The target is the invasion associated locus B family protein from the Rhizobium/Agrobacterium group.

Target sequence: MFGKNIKAAAAVALVSFVAQPSNVAAQTEAPAAAGNNAFSVNETHGDWIVLCSQAEAKQICLMTQQQRKNDTKQLVIAAEISTDQNDQIRGTIILPFGLQLAAGVTVQVDDGVVSNPSPFATCLPTGCIVQVLLDAPTLQTLRGGSNVKLVAKAHDSGQNVLLGLSLKGFSTALDRLVALSK

Starting minibinder sequence: SEELFQEIKSRYEKLTGELKKNIKEVMGDPDKVRELYFALIDTVMELQDLYQDYQEDPGDDEELARERKEEIQKMVSNLEKMIQELAKKLA

In silico complex, binder last:
């Protein structure tokens, strides 16, 4: 029955998509109910989640944040951060469709310097992808920051599209990611 | 909840189908492997959240909700296999 506050008639009945319910539910739900141990590590650090996949003798880890609209549950933005084979930190940002790809995306941490536009690499069914290499100065800025502002251009209107990511828990998640990748 | 299920399922089918059609091209390009690895993980996370939503509130049609949960488990199982294969290339 729909005795819970989540209304079955509304995809919005997934009000718990407001970024909190899946995080809260993770504390109590058995992984077997929704997956067969897809992740060997699944840790929440503020607004970031550290995930690892075990591939035979190796462990591949990332840290991720997703934001979705409350009413439609459409992905607004996702960020994934991982190490590469050279122990460099790489970021992948998944952005919504309908953007001017040629304009790229600028990034700004809090009131800091606005980046040069990063180019889009491709679009997948989940969204359009920007990849970045996160050098040590950039990582230091992120560790000390609170918010990331991303700016793209809407395809039809050319208007700015403003998107945000939280840096709450970023530094501890990154420490954990680096530790798990050794 | 049914609208969200159909939307996620459609993305799942497109993503897994694109990977299968282009497996040789993908596996030869480390950036494509990384991009798909993350996209598959995002899809698993979406499916896990949706499964939990059906668990907490099956709605008026409990048999349909049960069928959808089973479909989600099957999709997650398939994605787990693909994630493991991509992870080997990233290692």
């Amino acid at each position: 029955m729909f005795g819970k506050n989540i209304k079955a008639a509304a995809a919005v009945a997934l009000v718990s998509f407001v970024a909190q319910p899946s995080n809260v539910a993770a504390q109590t739900e058995a992984p077997a109910a929704a997956g067969n141990n897809a992740f060997s590590v699944n840790e929440t650090h503020g607004d970031w989640i550290v995930l690892c996949s075990q591939a035979e003798a190796k462990q591949i880890c990332l840290m991720t944040q997703q934001q979705r609209k409350n009413d439609t549950k459409q992905l607004v933005i996702a960020a994934e951060i991982s190490t590469d084979q050279n122990d460099q930190i790489r970021g992948t940002i998944i952005l919504p469709f309908g953007l001017q790809l040629a304009a790229g995306v600028t990034v700004q941490v809090d009131d800091g310097v606005v980046s040069n536009p990063s180019p889009f690499a491709t679009c997948l069914p989940t969204g359009c992808i920007v990849q970045v290499l996160l050098d040590a100065p950039t990582l230091q800025t992120l560790r000390g920051g609170s918010n990331v502002k991303l700016v793209a251009k809407a395809h039809d209107s050319g208007q700015n599209v403003l998107l945000g990511l939280s840096l709450k828990g970023f530094s501890t998640a990154l420490d954990r990611l680096v530790a798990l990748s050794k | 909840s049914e609208e969200l299920f159909q939307e996620i399922k459609s993305r799942y089918e497109k993503l897994t189908g694109e990977l299968k059609k282009n497996i040789k091209e993908v596996m030869g390009d480390p950036d494509k492997v990384r991009e798909l690895y993350f996209a598959l993980i995002d899809t698993v996370m979406e499916l896990q959240d949706l499964y939990q939503d059906y668990q907490e509130d099956p709605g008026d049609d409990e048999e349909l909700a049960r069928e959808r949960k089973e479909e989600i488990q099957k999709m997650v199982s398939n994605l787990e296999k693909m994630i493991q294969e991509l992870a080997k290339k990233l290692a």

All structures here, and all verdicts on whether a change strengthened, weakened or preserved binding, were computed rather than measured.

## Variant 1: L36Y

L36Y, in the binder's second helix, ranked far better than the starting design. Leucine and tyrosine both lay against target L124, so the gain may reflect a broad aromatic ring covering that hydrophobic side chain more fully. Elsewhere, binder D42 gained a salt bridge to target R68. This variant became the working design.

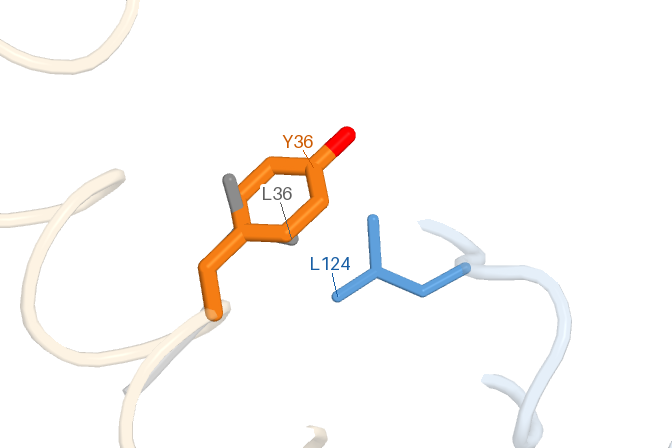
L36Y beside target L124, with the old side chain in gray, the new one in orange and the target in blue. Each close-up shows one of several predicted models, with close polar atoms joined by dashes; the text goes by what most predictions agree on, which may be fewer bonds.

## Variant 2: A91Y

A91Y, at the binder's C-terminus, was predicted to be very damaging and was dropped. The alanine had nestled against target K58 and I60, whereas the tyrosine variant could not be placed reliably on the target. A large ring probably needs more room than this spot offers.

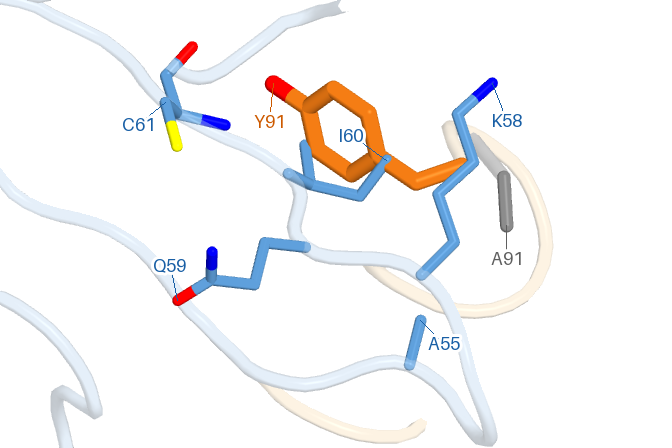
A91Y laid onto the earlier design's pose, near target A55, K58 and I60.

## Variant 3: Y37M

Y37M, in the second helix, ranked worse, so the tyrosine stayed. It had touched target S53, I60 and L62 while hydrogen bonding to S53 and the backbone of I60. Methionine only grazed I60, and binder L90 also lost contact with that residue. A flexible chain with neither ring nor hydroxyl seems a poor substitute on this partly polar surface.

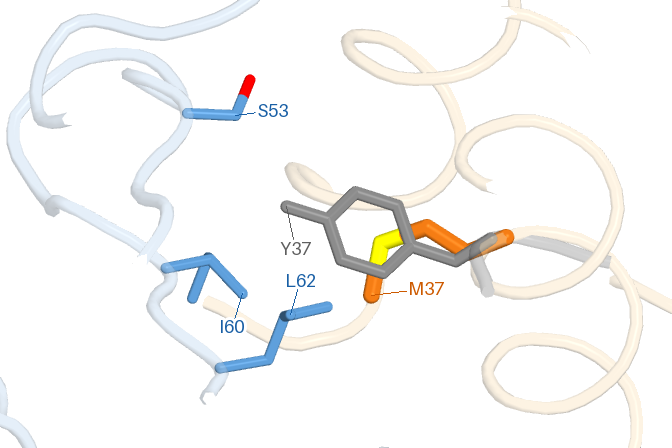
Y37M with target S53, I60 and L62.

## Variant 4: A87I+L90F

A87I+L90F ranked far worse and was discarded. Both original residues, near the end of the third helix, had rested on target I60, and enlarging them left the binder's placement uncertain. Crowding is a plausible cause, though either change could have been responsible.

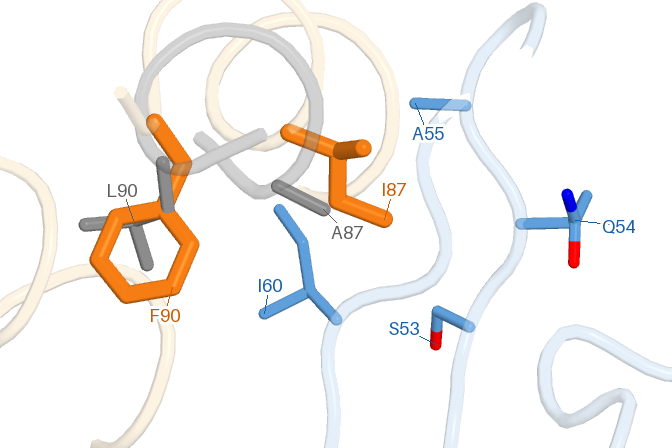
A87I+L90F with target S53, Q54, A55 and I60.

## Variant 5: L15D+A91G

L15D+A91G was predicted to be very harmful, and neither change was kept. In the first helix, D15 retained the leucine's contact with target P125 and added a hydrogen bond to target T126, while G91 only brushed target K58 and I60. Binder E7 and Q84 gained hydrogen bonds too. The cost of putting a charge against proline, or of losing the alanine's methyl group, may have outweighed these additions.

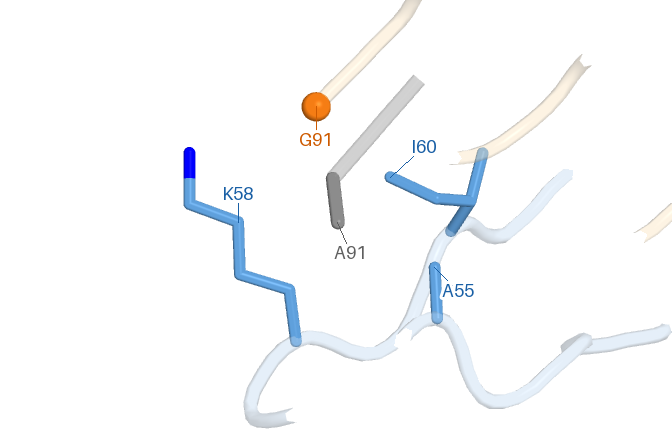
A91G with target A55, K58 and I60.

## Variant 6: L4Y

L4Y, early in the first helix, was predicted to be tolerated, with no clear benefit. Either side chain leaned on target K73, suggesting that the ring found nothing further to engage. The working design kept its leucine.

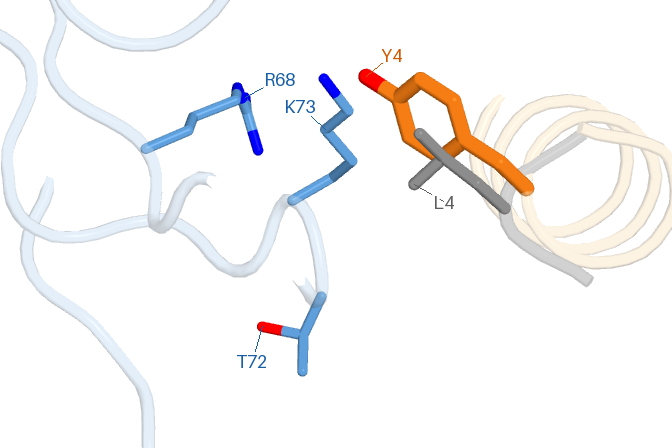
L4Y with target R68, T72 and K73.

## Variant 7: V44Y+Q55Y

V44Y+Q55Y ranked better, and both second-helix changes entered the working design. Y44 kept the valine's contact with target F39, and Y55 reached target A32, where glutamine had had no lasting partner. Binder Y51 also met A32, although binder Y37 lost its hydrogen bond to the backbone of target I60 and binder A87 lost contact with I60. The rings may give the target's alanine-rich loop a broader surface to lie on, but neither can be credited alone.

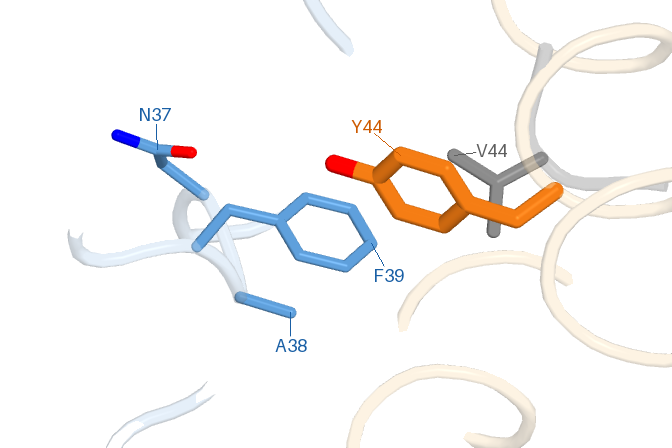
V44Y with target N37, A38 and F39.

## Variant 8: E46Y

E46Y left the ranking about where it was and was not adopted. This second-helix glutamate had formed a salt bridge with target R68. Tyrosine gave that up but lay against target R68 and L75 and hydrogen bonded to the backbones of target K73 and L75. With other contacts both gained and lost, the exchange appears to have been roughly even.

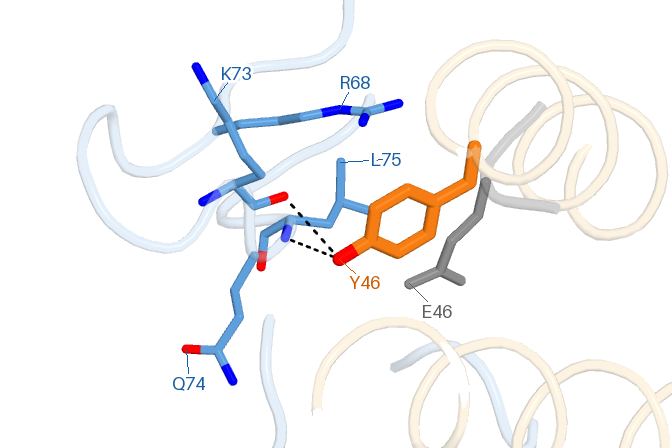
E46Y with target R68, K73, Q74 and L75.

## Variant 9: Y44V+V76T

Y44V+V76T was predicted to be harmful, so Y44 and V76 remained. The restored valine still touched target F39, and T76 in the third helix still touched target A34. However, binder Q48 lost its hold on A34, and binder Y51 parted from target A32. Either the smaller residue at 44 or the more polar one at 76 could have unsettled this target loop.

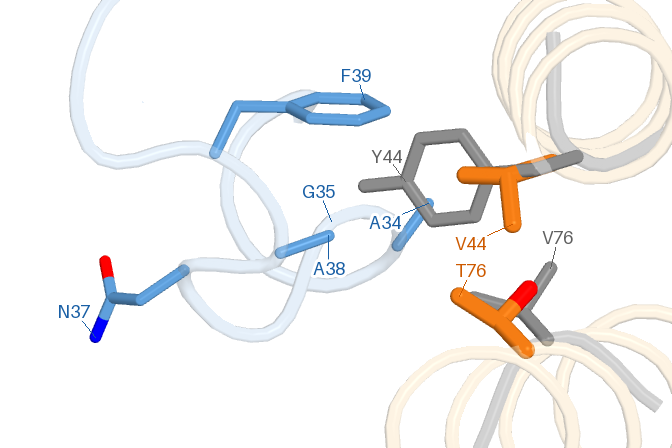
Y44V+V76T with target A34, G35, N37, A38 and F39.

## Variant 10: Q84S

Q84S, in the third helix, ranked about level with the working design, which retained Q84. Glutamine had hydrogen bonded to the backbone of target Q54, while the shorter serine made no consistent contact. That bond apparently contributed little, as often happens when water can satisfy the same groups.

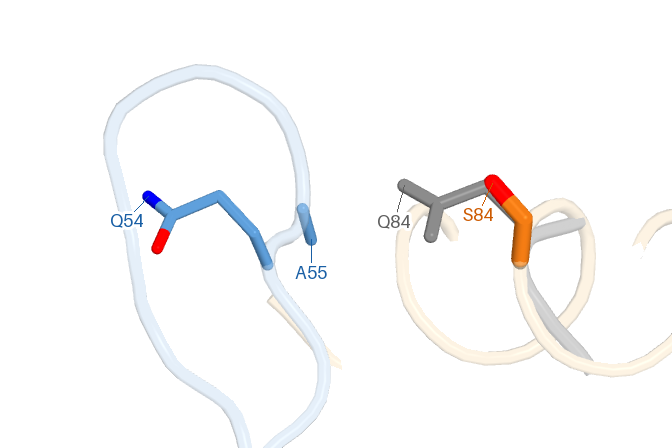
Q84S with target Q54 and A55.

## Variant 11: Y36F

Y36F was predicted to be harmless but no improvement, and Y36 stayed. Phenylalanine sat against target L124 just as tyrosine had. Because the two differ only by a hydroxyl, this comparison suggests that the ring accounted for the earlier gain over leucine.

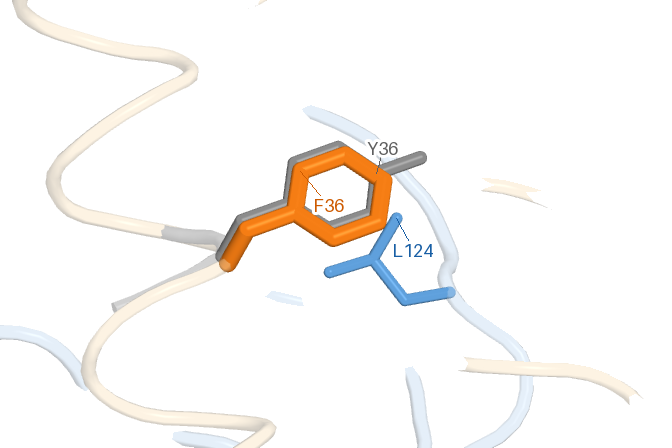
Y36F beside target L124.

## Variant 12: D31S+D49E

D31S+D49E, both in the second helix, ranked far worse and was set aside. S31 lost the aspartate's faint contact with target Q131, while E49 formed a salt bridge to target R68 that D49 had not made. Meanwhile, binder E35 came away from target I129 and Q131, and binder Y37 from target L62. Those losses may have outweighed the new bridge, but they cannot be assigned to one change.

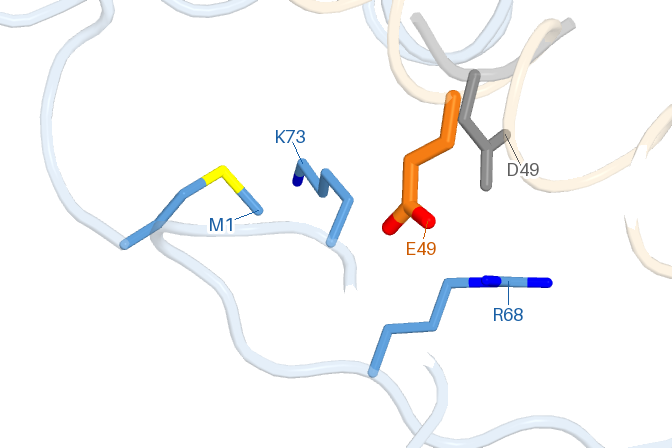
D49E with target M1, R68 and K73.

## Variant 13: E80L

E80L, in the binder's third helix, was predicted to be highly damaging and was not kept. The glutamate had lain along target G35, N36 and A38, hydrogen bonding to the backbones of target N36 and N37. Leucine instead met target F39 and I60, with the binder in a different pose. Its side chain cannot form hydrogen bonds, so it may have favored a hydrophobic patch over the loop.

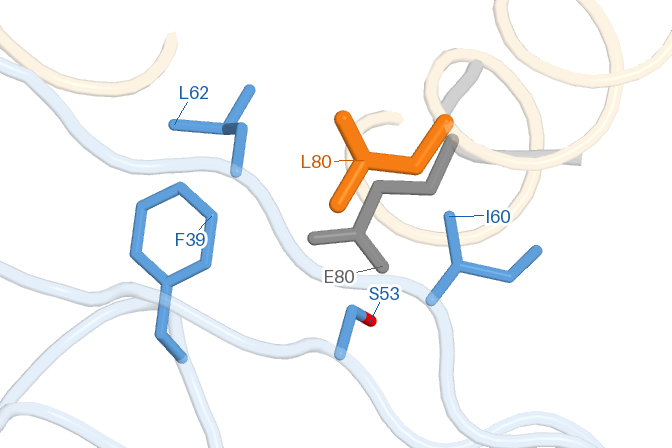
E80L with the old binder laid onto the new pose, near target F39, S53, I60 and L62.

## Variant 14: F38E

With F38E the design ranked far worse, and the phenylalanine was retained. From the second helix, its ring had contacted target A78, A79, E80, T92 and I94, all in strands. The glutamate variant had no dependable placement. It probably suffered both from losing that packing and from bringing a negative charge toward the target's own E80.

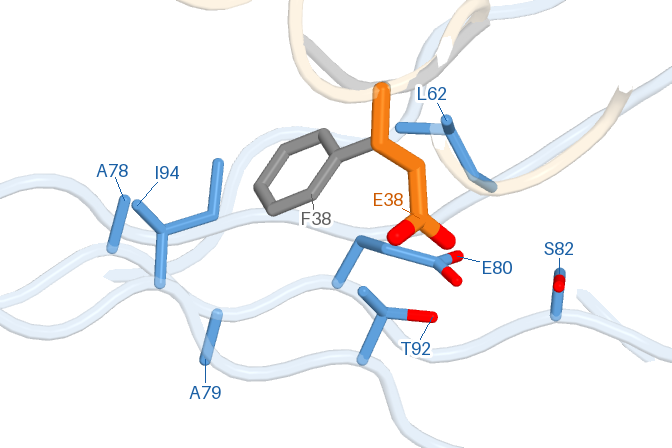
F38E laid onto the earlier design's pose, among target A78, A79, E80, T92 and I94.

## Variant 15: E35D+E56R

E35D+E56R was predicted to be severely harmful and went no further. Binder E35 had rested against target I129 and Q131 and hydrogen bonded to the latter, but the shorter aspartate held neither. Position 56 had no stable target contact before or after. The binder shifted, and its Q48 and Y51 lost target A34. Lost reach at 35 is a reasonable explanation, although the charge reversal at 56 cannot be excluded.

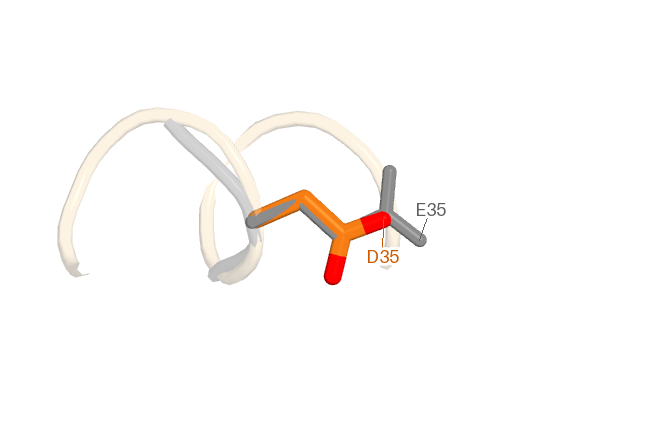
E35D with the old binder laid onto the new pose and no target residue close enough to be drawn.

## Variant 16: D42V

D42V, in the second helix, ranked better and joined the working design. Aspartate had made a hydrogen bond to target Q66 and a salt bridge to target R68. Valine traded these for packing against target Q66 and T126, and binder Y44 gained contact with target A38. Burying a charge means stripping away its water, a cost that the aspartate's bonds may not have repaid.

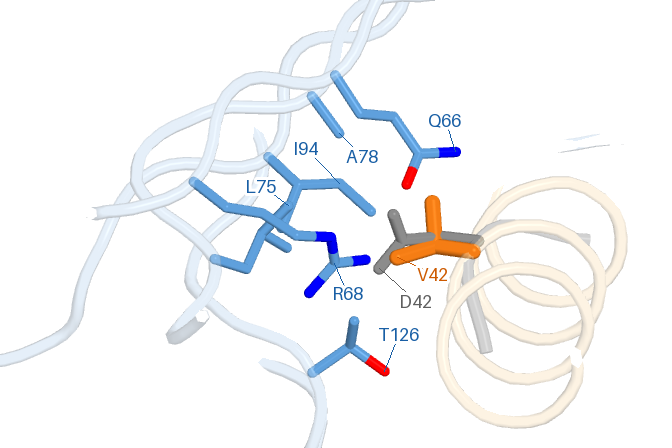
D42V with target Q66, R68, I94 and T126.

## The final design

The best design overall carried L36Y+D42V+V44Y+Q55Y. It ranked far better than the start, and its interface was predicted with confidence.

Final sequence: SEELFQEIKSRYEKLTGELKKNIKEVMGDPDKVREYYFALIVTYMELQDLYQDYYEDPGDDEELARERKEEIQKMVSNLEKMIQELAKKLA

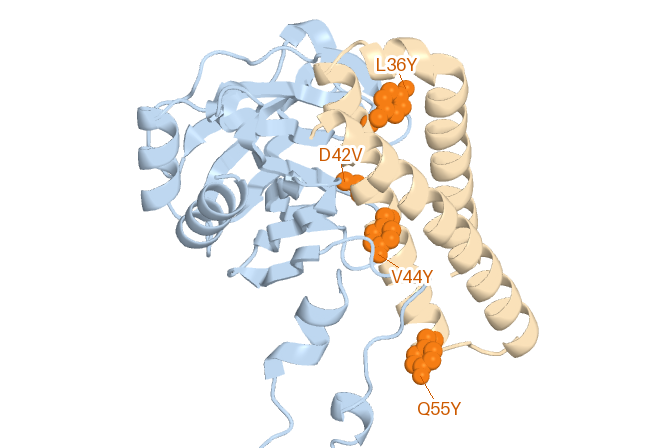
The whole final complex, with the target in pale blue, the binder in pale orange and the side chains that differ from the start as orange spheres.

## What this target wants from a binder

The predictions favor an interface carried mainly by the binder's second helix. They prefer an aromatic ring at 36 against target L124, tyrosine at 37 beside target S53 and I60, phenylalanine at 38 on the target's strands, and valine over aspartate at 42. Tyrosines at 44 and 55 are favored as a pair along the target loop from A32 to F39.

Among polar residues, the predictions favor glutamate at binder position 80, bonded to that loop's backbone, and probably at 35, reaching target Q131. Binder positions 4, 46 and 84 each tolerated the one alternative tried.

They argue against a bulky residue at binder position 91, a negative charge at 38 and leucine at 80. Paired changes also caution against enlarging 87 and 90 near target I60, or combining a charge at 15 with glycine at 91. An added hydrogen bond or salt bridge was no guarantee of stronger predicted binding, particularly when existing packing was lost along with it.